Engineer: The target is a lipoyl-binding domain-containing protein from Dellaglioa: MKFNEISQLLDKIATMPFSHVEIKDGDIEIVVDQGQKNEEIVASTTEQSNVDEAIFVVKSPLVGLIHFDQSGAVGTQIIKKQVIAQIESMKLYNDIQSPVTGTVLEQLVDDGELVEFDQELFKIRIDG

The starting antibody Fv, numbered sequentially along each chain, is: VH: QVQLVQSGAEVKKPGASVKVSCKASGYDFTNSNVHWVRQAPGQGLEWIGKIIIIIIETHFNQKFEDRATLTVDRSTSTVYMELSSLRSEDTAVYYCAKSKAQRLLYWGQGTTVTVSS VL: DIQMTQSPSSLSASVGDRVTITCRTSGNIYLNLAWYQQKPGKAPKLLIYNAISLQDAVPSRFSGSGSGTDYTLTISSLQPEDFATYYCQHNYQLPWTFGGGTKVEIK

Predicted starting complex, target first:
């Protein structure tokens, strides 16, 4: 599933009456908490209990060396499709675009680190 | 368990060079960044530079760029910092540190370098 | 280069006091700020990263706050083991720079 498809899915989830949604698509895992207090299945979301509601975890789509863009720095406001990093693989640079509009909460790896497929790179708070 | 062990104290004369080692254990050394930070007596911390070990790429504070060299021996998991053309103001404790998610989490014990005429 | 101005340079406080240390930067660092504790003869120890996040195994009496160019480390109830010098540091861009330090003395 591409990052753009994830954003469309999140938009759809926002129109639904669920307070907590967890979706897995192979190498991508989406956990959304809409802040409603109905019944909770707090469950399997070990990494989130929560900071400020919906957090998107960006994972690497390939193996390579990560290069951070300034717009991917912690605390930066980012918009959907904004480039926040590049993965260098075989001397080719592959843009990592944010699939959501929000605020970067964490960079989970070092600049210049070799990252693996599916490795967690960023935590982004979704700003609606 | 991540551990960084540095070489022992050095006394040098002005104009000489010093080479400090930092031996790492307990983690994937090759896919890591090692930073060097110094602290003059009674003063604060000063970032010297870093090495991205997997590609052997170095970045330096401009203040040190002409005099500092970082090298690595992957077979012994050891990083070396060499500072040339020493002066009395280079007297300091020199630390290596491993970063994790861009923060200096694991530090060596420090190496005292004294430069005296 | 981003300059880090830390204040006060030293302070004395009693066990149980609330202590506040500030760090001002010459440009916006977007929460890319860490706080370190250093005791005499020891390497620095990371306390806070990303301005507000508590490093594992650090006591919860330590907290960070701030944004933009103004950041604060707070010790809510000072303990005898908190006698140390505290440094802020940014990791927003190279070179990384540290504040001048704040020495905390406990009576």
């Amino acid at each position: 599933m591409k990052f753009n498809e994830i954003s469309q899915l999140l938009d759809k989830i926002a129109t639904m009456p669920f307070s907590h949604v967890e979706i897995k698509d192979g190498d991508i895992e989406i956990v959304v908490d809409q802040g409603q207090k109905n019944e909770e299945i707090v469950a399997s979301t070990t990494e989130q209990s929560n900071v400020d509601e919906a957090i998107f975890v960006v994972k690497s789509p390939l193996v390579g060396l990560i290069h951070f863009d300034q717009s991917g720095a912690v605390g930066t406001q980012i918009i959907k499709k904004q480039v926040i990093a590049q993965i260098e693989s075989m001397k080719l640079y592959n843009d990592i675009q944010s699939p959501v509009t929000g605020t970067v909460l964490e960079q989970l790896v070092d600049d210049g680190e070799l990252v693996e497929f599916d490795q967690e790179l960023f935590k982004i708070r979704i700003d609606g | 368990q991540v551990q960084l062990v540095q070489s022992g104290a050095e006394v040098k004369k002005p104009g000489a060079s010093v080479k400090v080692s930092c031996k790492a254990s307990g983690y994937d050394f090759t896919n890591s960044n090692v930073h060097w930070v110094r602290q003059a007596p009674g003063q604060g911390l000063e970032w010297i530079g870093k090495i991205i070990i997997i590609i052997i790429e170095t970045h330096f504070n401009q203040k040190f760029e002409d005099r500092a060299t970082l090298t690595v021996d992957r077979s012994t998991s050891t990083v070396y910092m060499e500072l040339s053309s020493l002066r009395s103001e280079d007297t300091a404790v020199y630390y290596c540190a491993k970063s994790k998610a861009q923060r200096l989490l694991y530090w060596g014990q420090g190496t005292t370098v004294t430069v005296s005429s | 280069d981003i300059q880090m101005t830390q204040s006060p340079s030293s302070l004395s406080a009693s066990v149980g006091d609330r202590v506040t240390i500030t760090c001002r930067t010459s440009g916006n660092i977007y929460l890319n700020l860490a706080w370190y504790q250093q005791k005499p003869g020891k390497a620095p120890k990371l306390l806070i990263y990303n301005a507000i996040s508590l490093q594992d195994a650090v006591p919860s009496r330590f907290s960070g706050s701030g944004s933009g160019t103004d950041y604060t480390l707070t010790i809510s109830s000072l303990q005898p083991e908190d006698f140390a010098t505290y440094y802020c540091q940014h990791n927003y861009q190279l070179p990384w720079t540290f504040g001048g330090g704040t020495k905390v003395e406990i009576k």

Analyst: All structures and outcomes here are a model's predictions, unverified by measurement.

Engineer: Does heavy-chain N33K with light-chain N32V make a stronger or weaker binder?

Analyst: Much weaker, by prediction. Both asparagines hydrogen-bond to the target backbone, heavy-chain N33 at D111 and light-chain N32 at V74. The variant has no reliable pose, and the two effects cannot be separated.

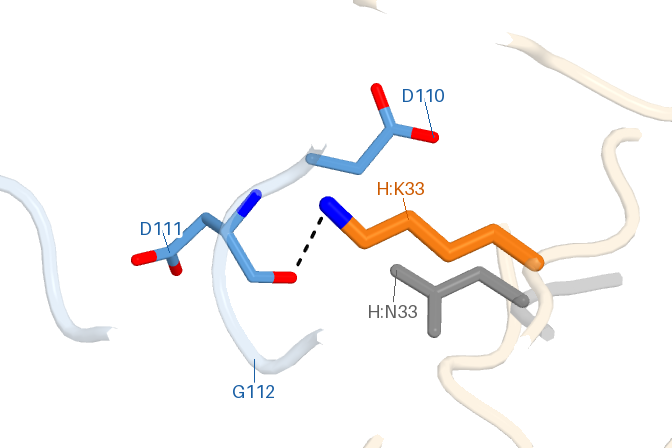
Heavy-chain N33K near target D110, D111 and G112, with the old side chain gray, the new orange and the target blue. Each close-up shows one of several predicted models, with close polar atoms joined by dashes; some don't hold up in repeat predictions, and the text doesn't count them.

Engineer: Does heavy-chain S99R make it stick better?

Analyst: No, predicted binding is far worse. Serine hydrogen-bonds to target D110, whereas arginine leaves the docking uncertain. Its charge suits aspartate, but it is probably too long to fit.

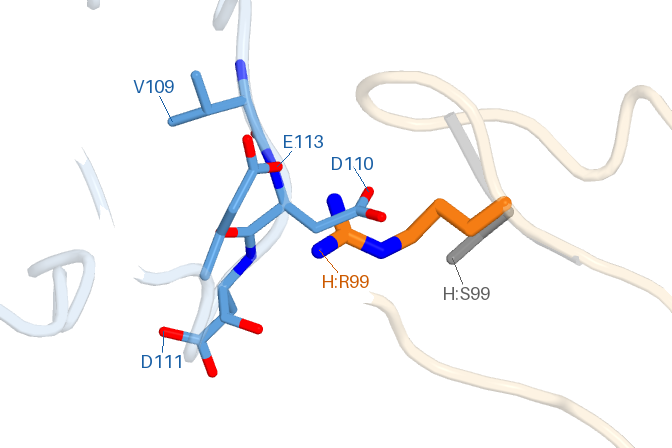
Heavy-chain S99R on the earlier pose, near target D110 and D111.

Engineer: Does heavy-chain S99T with light-chain Y30L outperform the start?

Analyst: Yes, in the model, and it becomes the working design. Threonine retains a hydroxyl and the bond to target D110. Leucine rests against target G75, where tyrosine only grazes V74 through T76. Light-chain Q93 gains a hydrogen bond to target Q70, while heavy-chain Q102 loses its packing against D110. Either replacement could supply the gain.

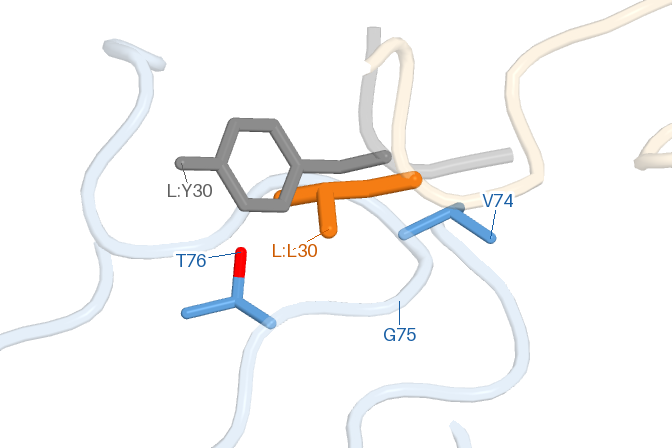
Light-chain Y30L beside target V74, G75 and T76.

Engineer: With heavy-chain T99S/Q102M and light-chain L30Y/I52Y, is the complex more or less stable?

Analyst: Much less stable, as computed. Undoing both earlier replacements preserves the bond to target D110 but loosens light-chain position 30's contact with G75, which light-chain L31 now meets. Methionine lies against target F68, D110 and D111 but loses glutamine's hydrogen bond to Q107, a plausible cost. The bond to target Q70 also goes, and light-chain position 52 makes no lasting contact either way.

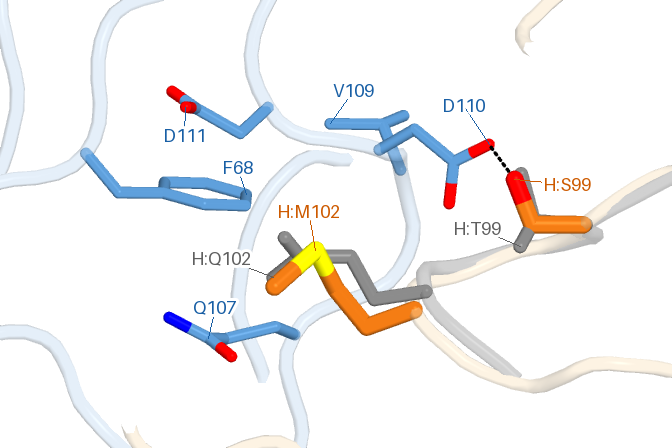
Heavy-chain T99S/Q102M near target F68, Q107 and D110, with the old binder on the new pose.

Engineer: Does light-chain Y49H/N50Q leave binding unchanged?

Analyst: No, predicted binding drops sharply. Framework position 49 loses a faint contact with target E106. Position 50 trades packing on target V74 for a hydrogen bond to the L105 backbone, possibly a poor exchange. Light-chain Q93 again loses its bond to target Q70.

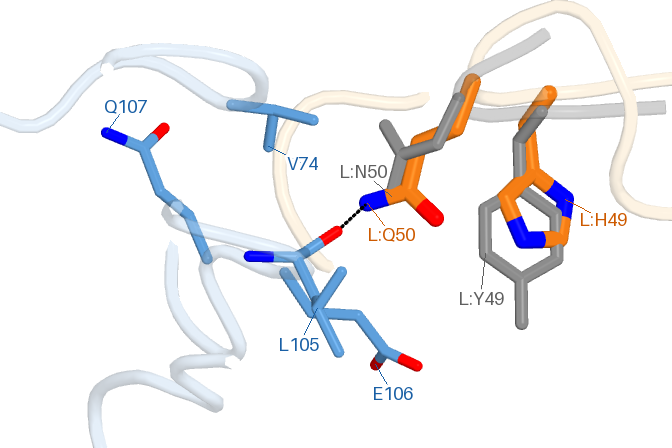
Light-chain Y49H/N50Q near target V74, L105 and E106.

Engineer: Does heavy-chain T30N/I55T/K100H with light-chain Q93Y improve on the working design?

Analyst: Yes, modelled binding improves, and all four carry forward. Heavy-chain position 30 still has no steady contact, while 55 and 100 still brush target L65 and D110, respectively. The tyrosine gives up the hydrogen bond to target Q70, and heavy-chain Q102 regains its packing against D110. These contacts do not clearly explain the gain.

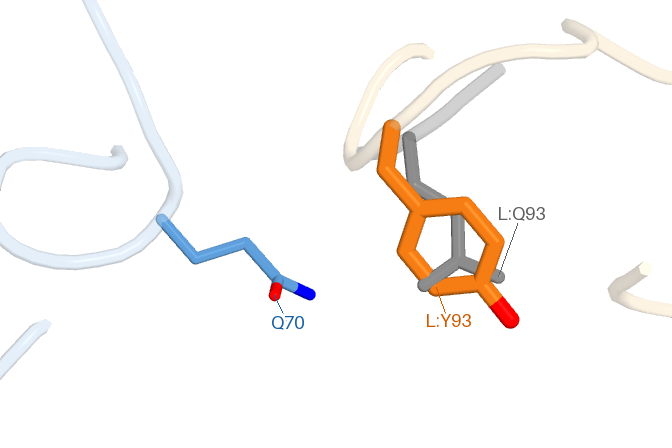
Light-chain Q93Y beside target Q70.

Engineer: Is heavy-chain N31M/N33Y/I52Y/A101L a stronger or weaker binder?

Analyst: Far weaker in prediction, with no dependable pose. The original asparagines hydrogen-bond to the target backbone at L114 and D111, while heavy-chain I52 and A101 sit against target G112 and L108. Larger side chains may break those bonds and crowd the surface.

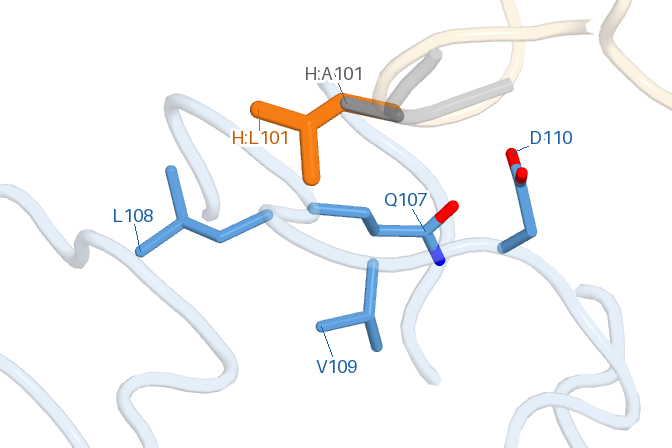
Heavy-chain A101L on the earlier pose, near target L108 and D110.

Engineer: Does heavy-chain N31Y/T55Y/A101M/Q102F help it stick?

Analyst: No, expected binding is far worse, and the model cannot place the antibody confidently. Phenylalanine cannot reproduce glutamine's side-chain hydrogen bond to target Q107, and added bulk near target L114, L65 and L108 may clash. No single replacement can be blamed.

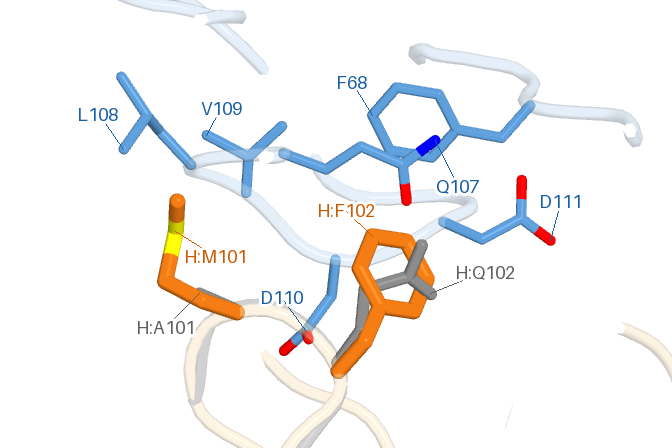
Heavy-chain A101M/Q102F on the earlier pose, near target F68, Q107 and L108.

Engineer: Does heavy-chain T55D/A101S with light-chain L30F/Y92H outperform the working design?

Analyst: No, it is predicted to underperform badly, without a settled pose. Beforehand, heavy-chain T55 skims target L65 and A101 meets L108, so greater polarity may suit those leucines poorly. The light-chain replacements could also disturb L30's fit against target G75 and Y92's against Q70 and A73.

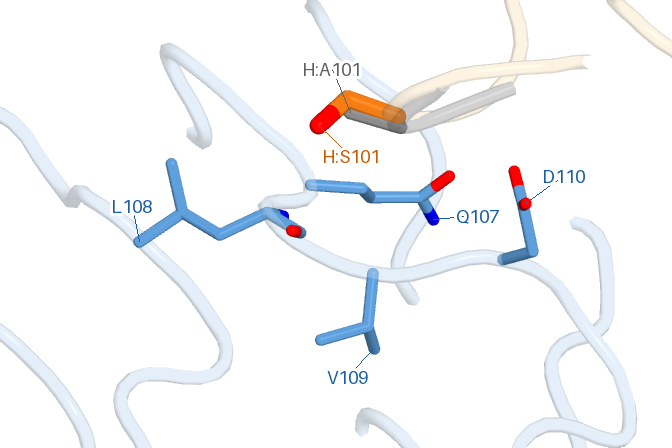
Heavy-chain A101S on the earlier pose, near target L108 and D110.

Engineer: Does heavy-chain Q102R make the complex more or less stable?

Analyst: Less stable, in the model. Arginine keeps the hydrogen bonds to target Q107 and D110 but loses the F68 contact. Heavy-chain K50 loses its salt bridge to target D111, and heavy-chain A101 its backbone bond to D110, suggesting that the longer, charged side chain unsettles its surroundings.

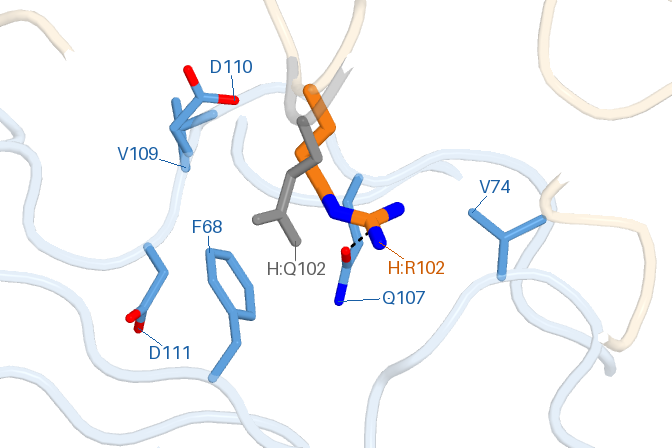
Heavy-chain Q102R near target F68, Q107, D110 and D111.

Engineer: Is binding unchanged by light-chain N32G?

Analyst: No, predicted binding rises, making this the working design. Asparagine's hydrogen bond to the target V74 backbone disappears, but light-chain L31 now packs against V74 and bonds to it backbone to backbone. Light-chain L30 also reaches target T76. Removing the side chain probably lets the loop settle closer.

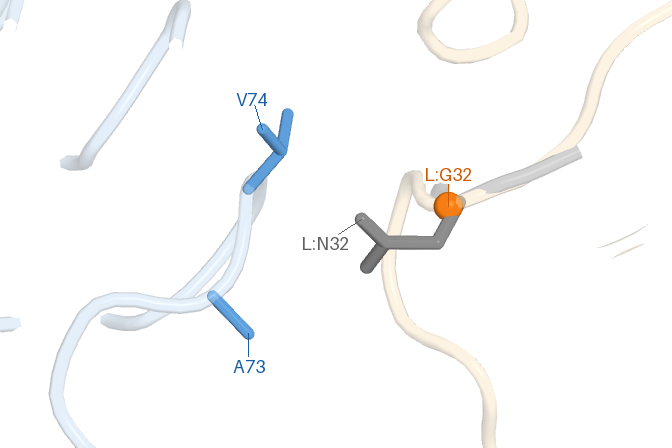
Light-chain N32G beside target A73 and V74.

Engineer: Does light-chain N50L improve binding?

Analyst: No, computed binding declines steeply. Leucine contacts target V74 and E106 but cannot make asparagine's hydrogen bond to the L105 backbone. Heavy-chain Q102 also loses a bond to the target D111 backbone. Asparagine may suit this spot because it both packs against V74 and donates a hydrogen bond.

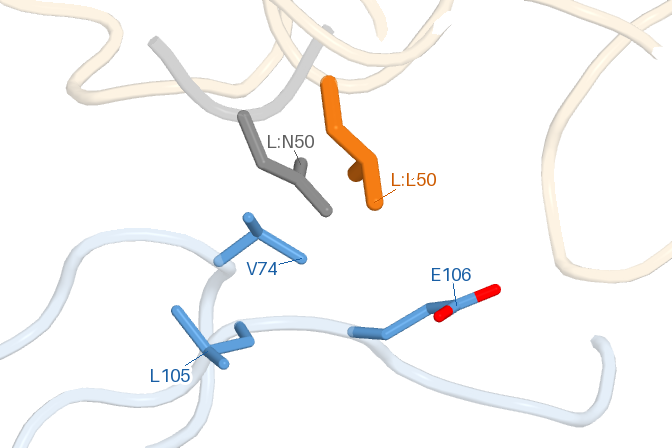
Light-chain N50L near target V74, L105 and E106.

Engineer: Is the binder stronger or weaker with heavy-chain N33R/T99D?

Analyst: Much weaker, by prediction, with no trustworthy pose. The original residues hydrogen-bond to target D111's backbone and to D110, respectively. Aspartate probably repels D110, and arginine may be too large for asparagine's place.

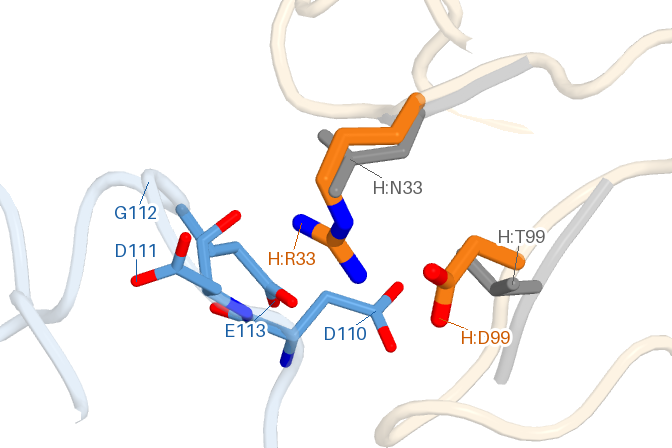
Heavy-chain N33R/T99D on the earlier pose, near target D110 and D111.

Engineer: Does heavy-chain T99F with light-chain N50S outperform the working design?

Analyst: No, it is expected to fall far short, and its placement is uncertain. Phenylalanine adds bulk and removes the hydroxyl that bonds to target D110, while serine may be too short to reach target V74 and L105.

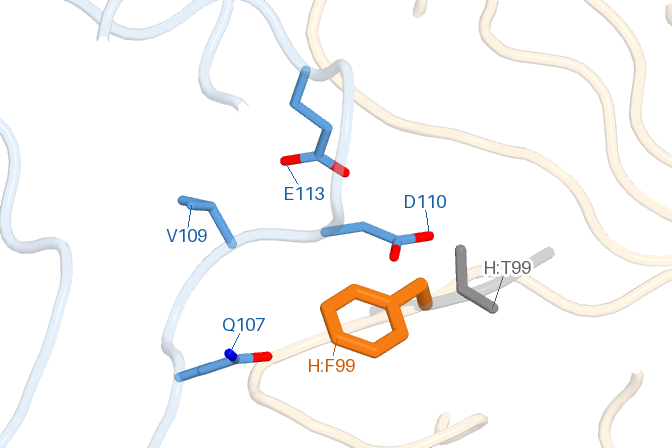
Heavy-chain T99F near target V109 and D110.

Engineer: Which design is best overall?

Analyst: The one with heavy-chain T30N/I55T/S99T/K100H and light-chain Y30L/N32G/Q93Y, predicted to bind far better than the start: VH: QVQLVQSGAEVKKPGASVKVSCKASGYDFNNSNVHWVRQAPGQGLEWIGKIIIITIETHFNQKFEDRATLTVDRSTSTVYMELSSLRSEDTAVYYCAKTHAQRLLYWGQGTTVTVSS VL: DIQMTQSPSSLSASVGDRVTITCRTSGNILLGLAWYQQKPGKAPKLLIYNAISLQDAVPSRFSGSGSGTDYTLTISSLQPEDFATYYCQHNYYLPWTFGGGTKVEIK

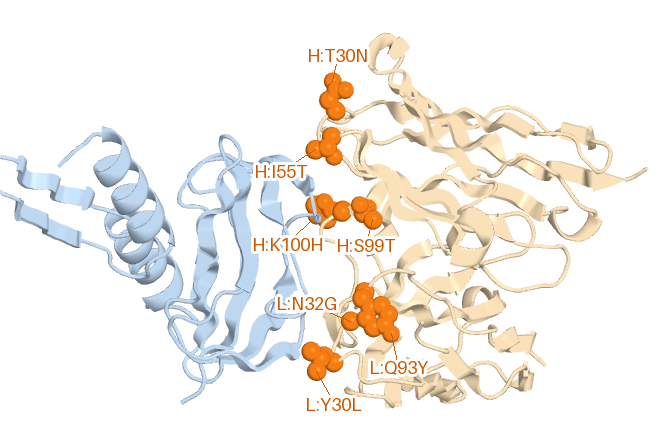
The final complex, with the target pale blue, the binder pale orange and changed side chains as orange spheres.

Engineer: What does this target want from a binder?

Analyst: The predictions favor compact hydrogen-bonding partners around target D110 and D111. On the heavy chain, that means asparagine at 33, threonine at 99, alanine at 101 and glutamine at 102, which also engages target F68 and Q107. Heavy-chain K50 supplies the salt bridge, N31 bonds to the target L114 backbone, and hydrophobic I52 and I54 cover target G112, L65 and L114.

On the light chain, they favor leucines at 30 and 31 along target V74 through T76, glycine at 32 and asparagine at 50, with Y92 against target Q70 and A73. They disfavor arginine at heavy-chain 99 or 102 and leucine at light-chain 50. Bulk at heavy-chain 31, 33 or 101, and aspartate or phenylalanine at 99, also look unfavorable, though that evidence comes only from combined replacements.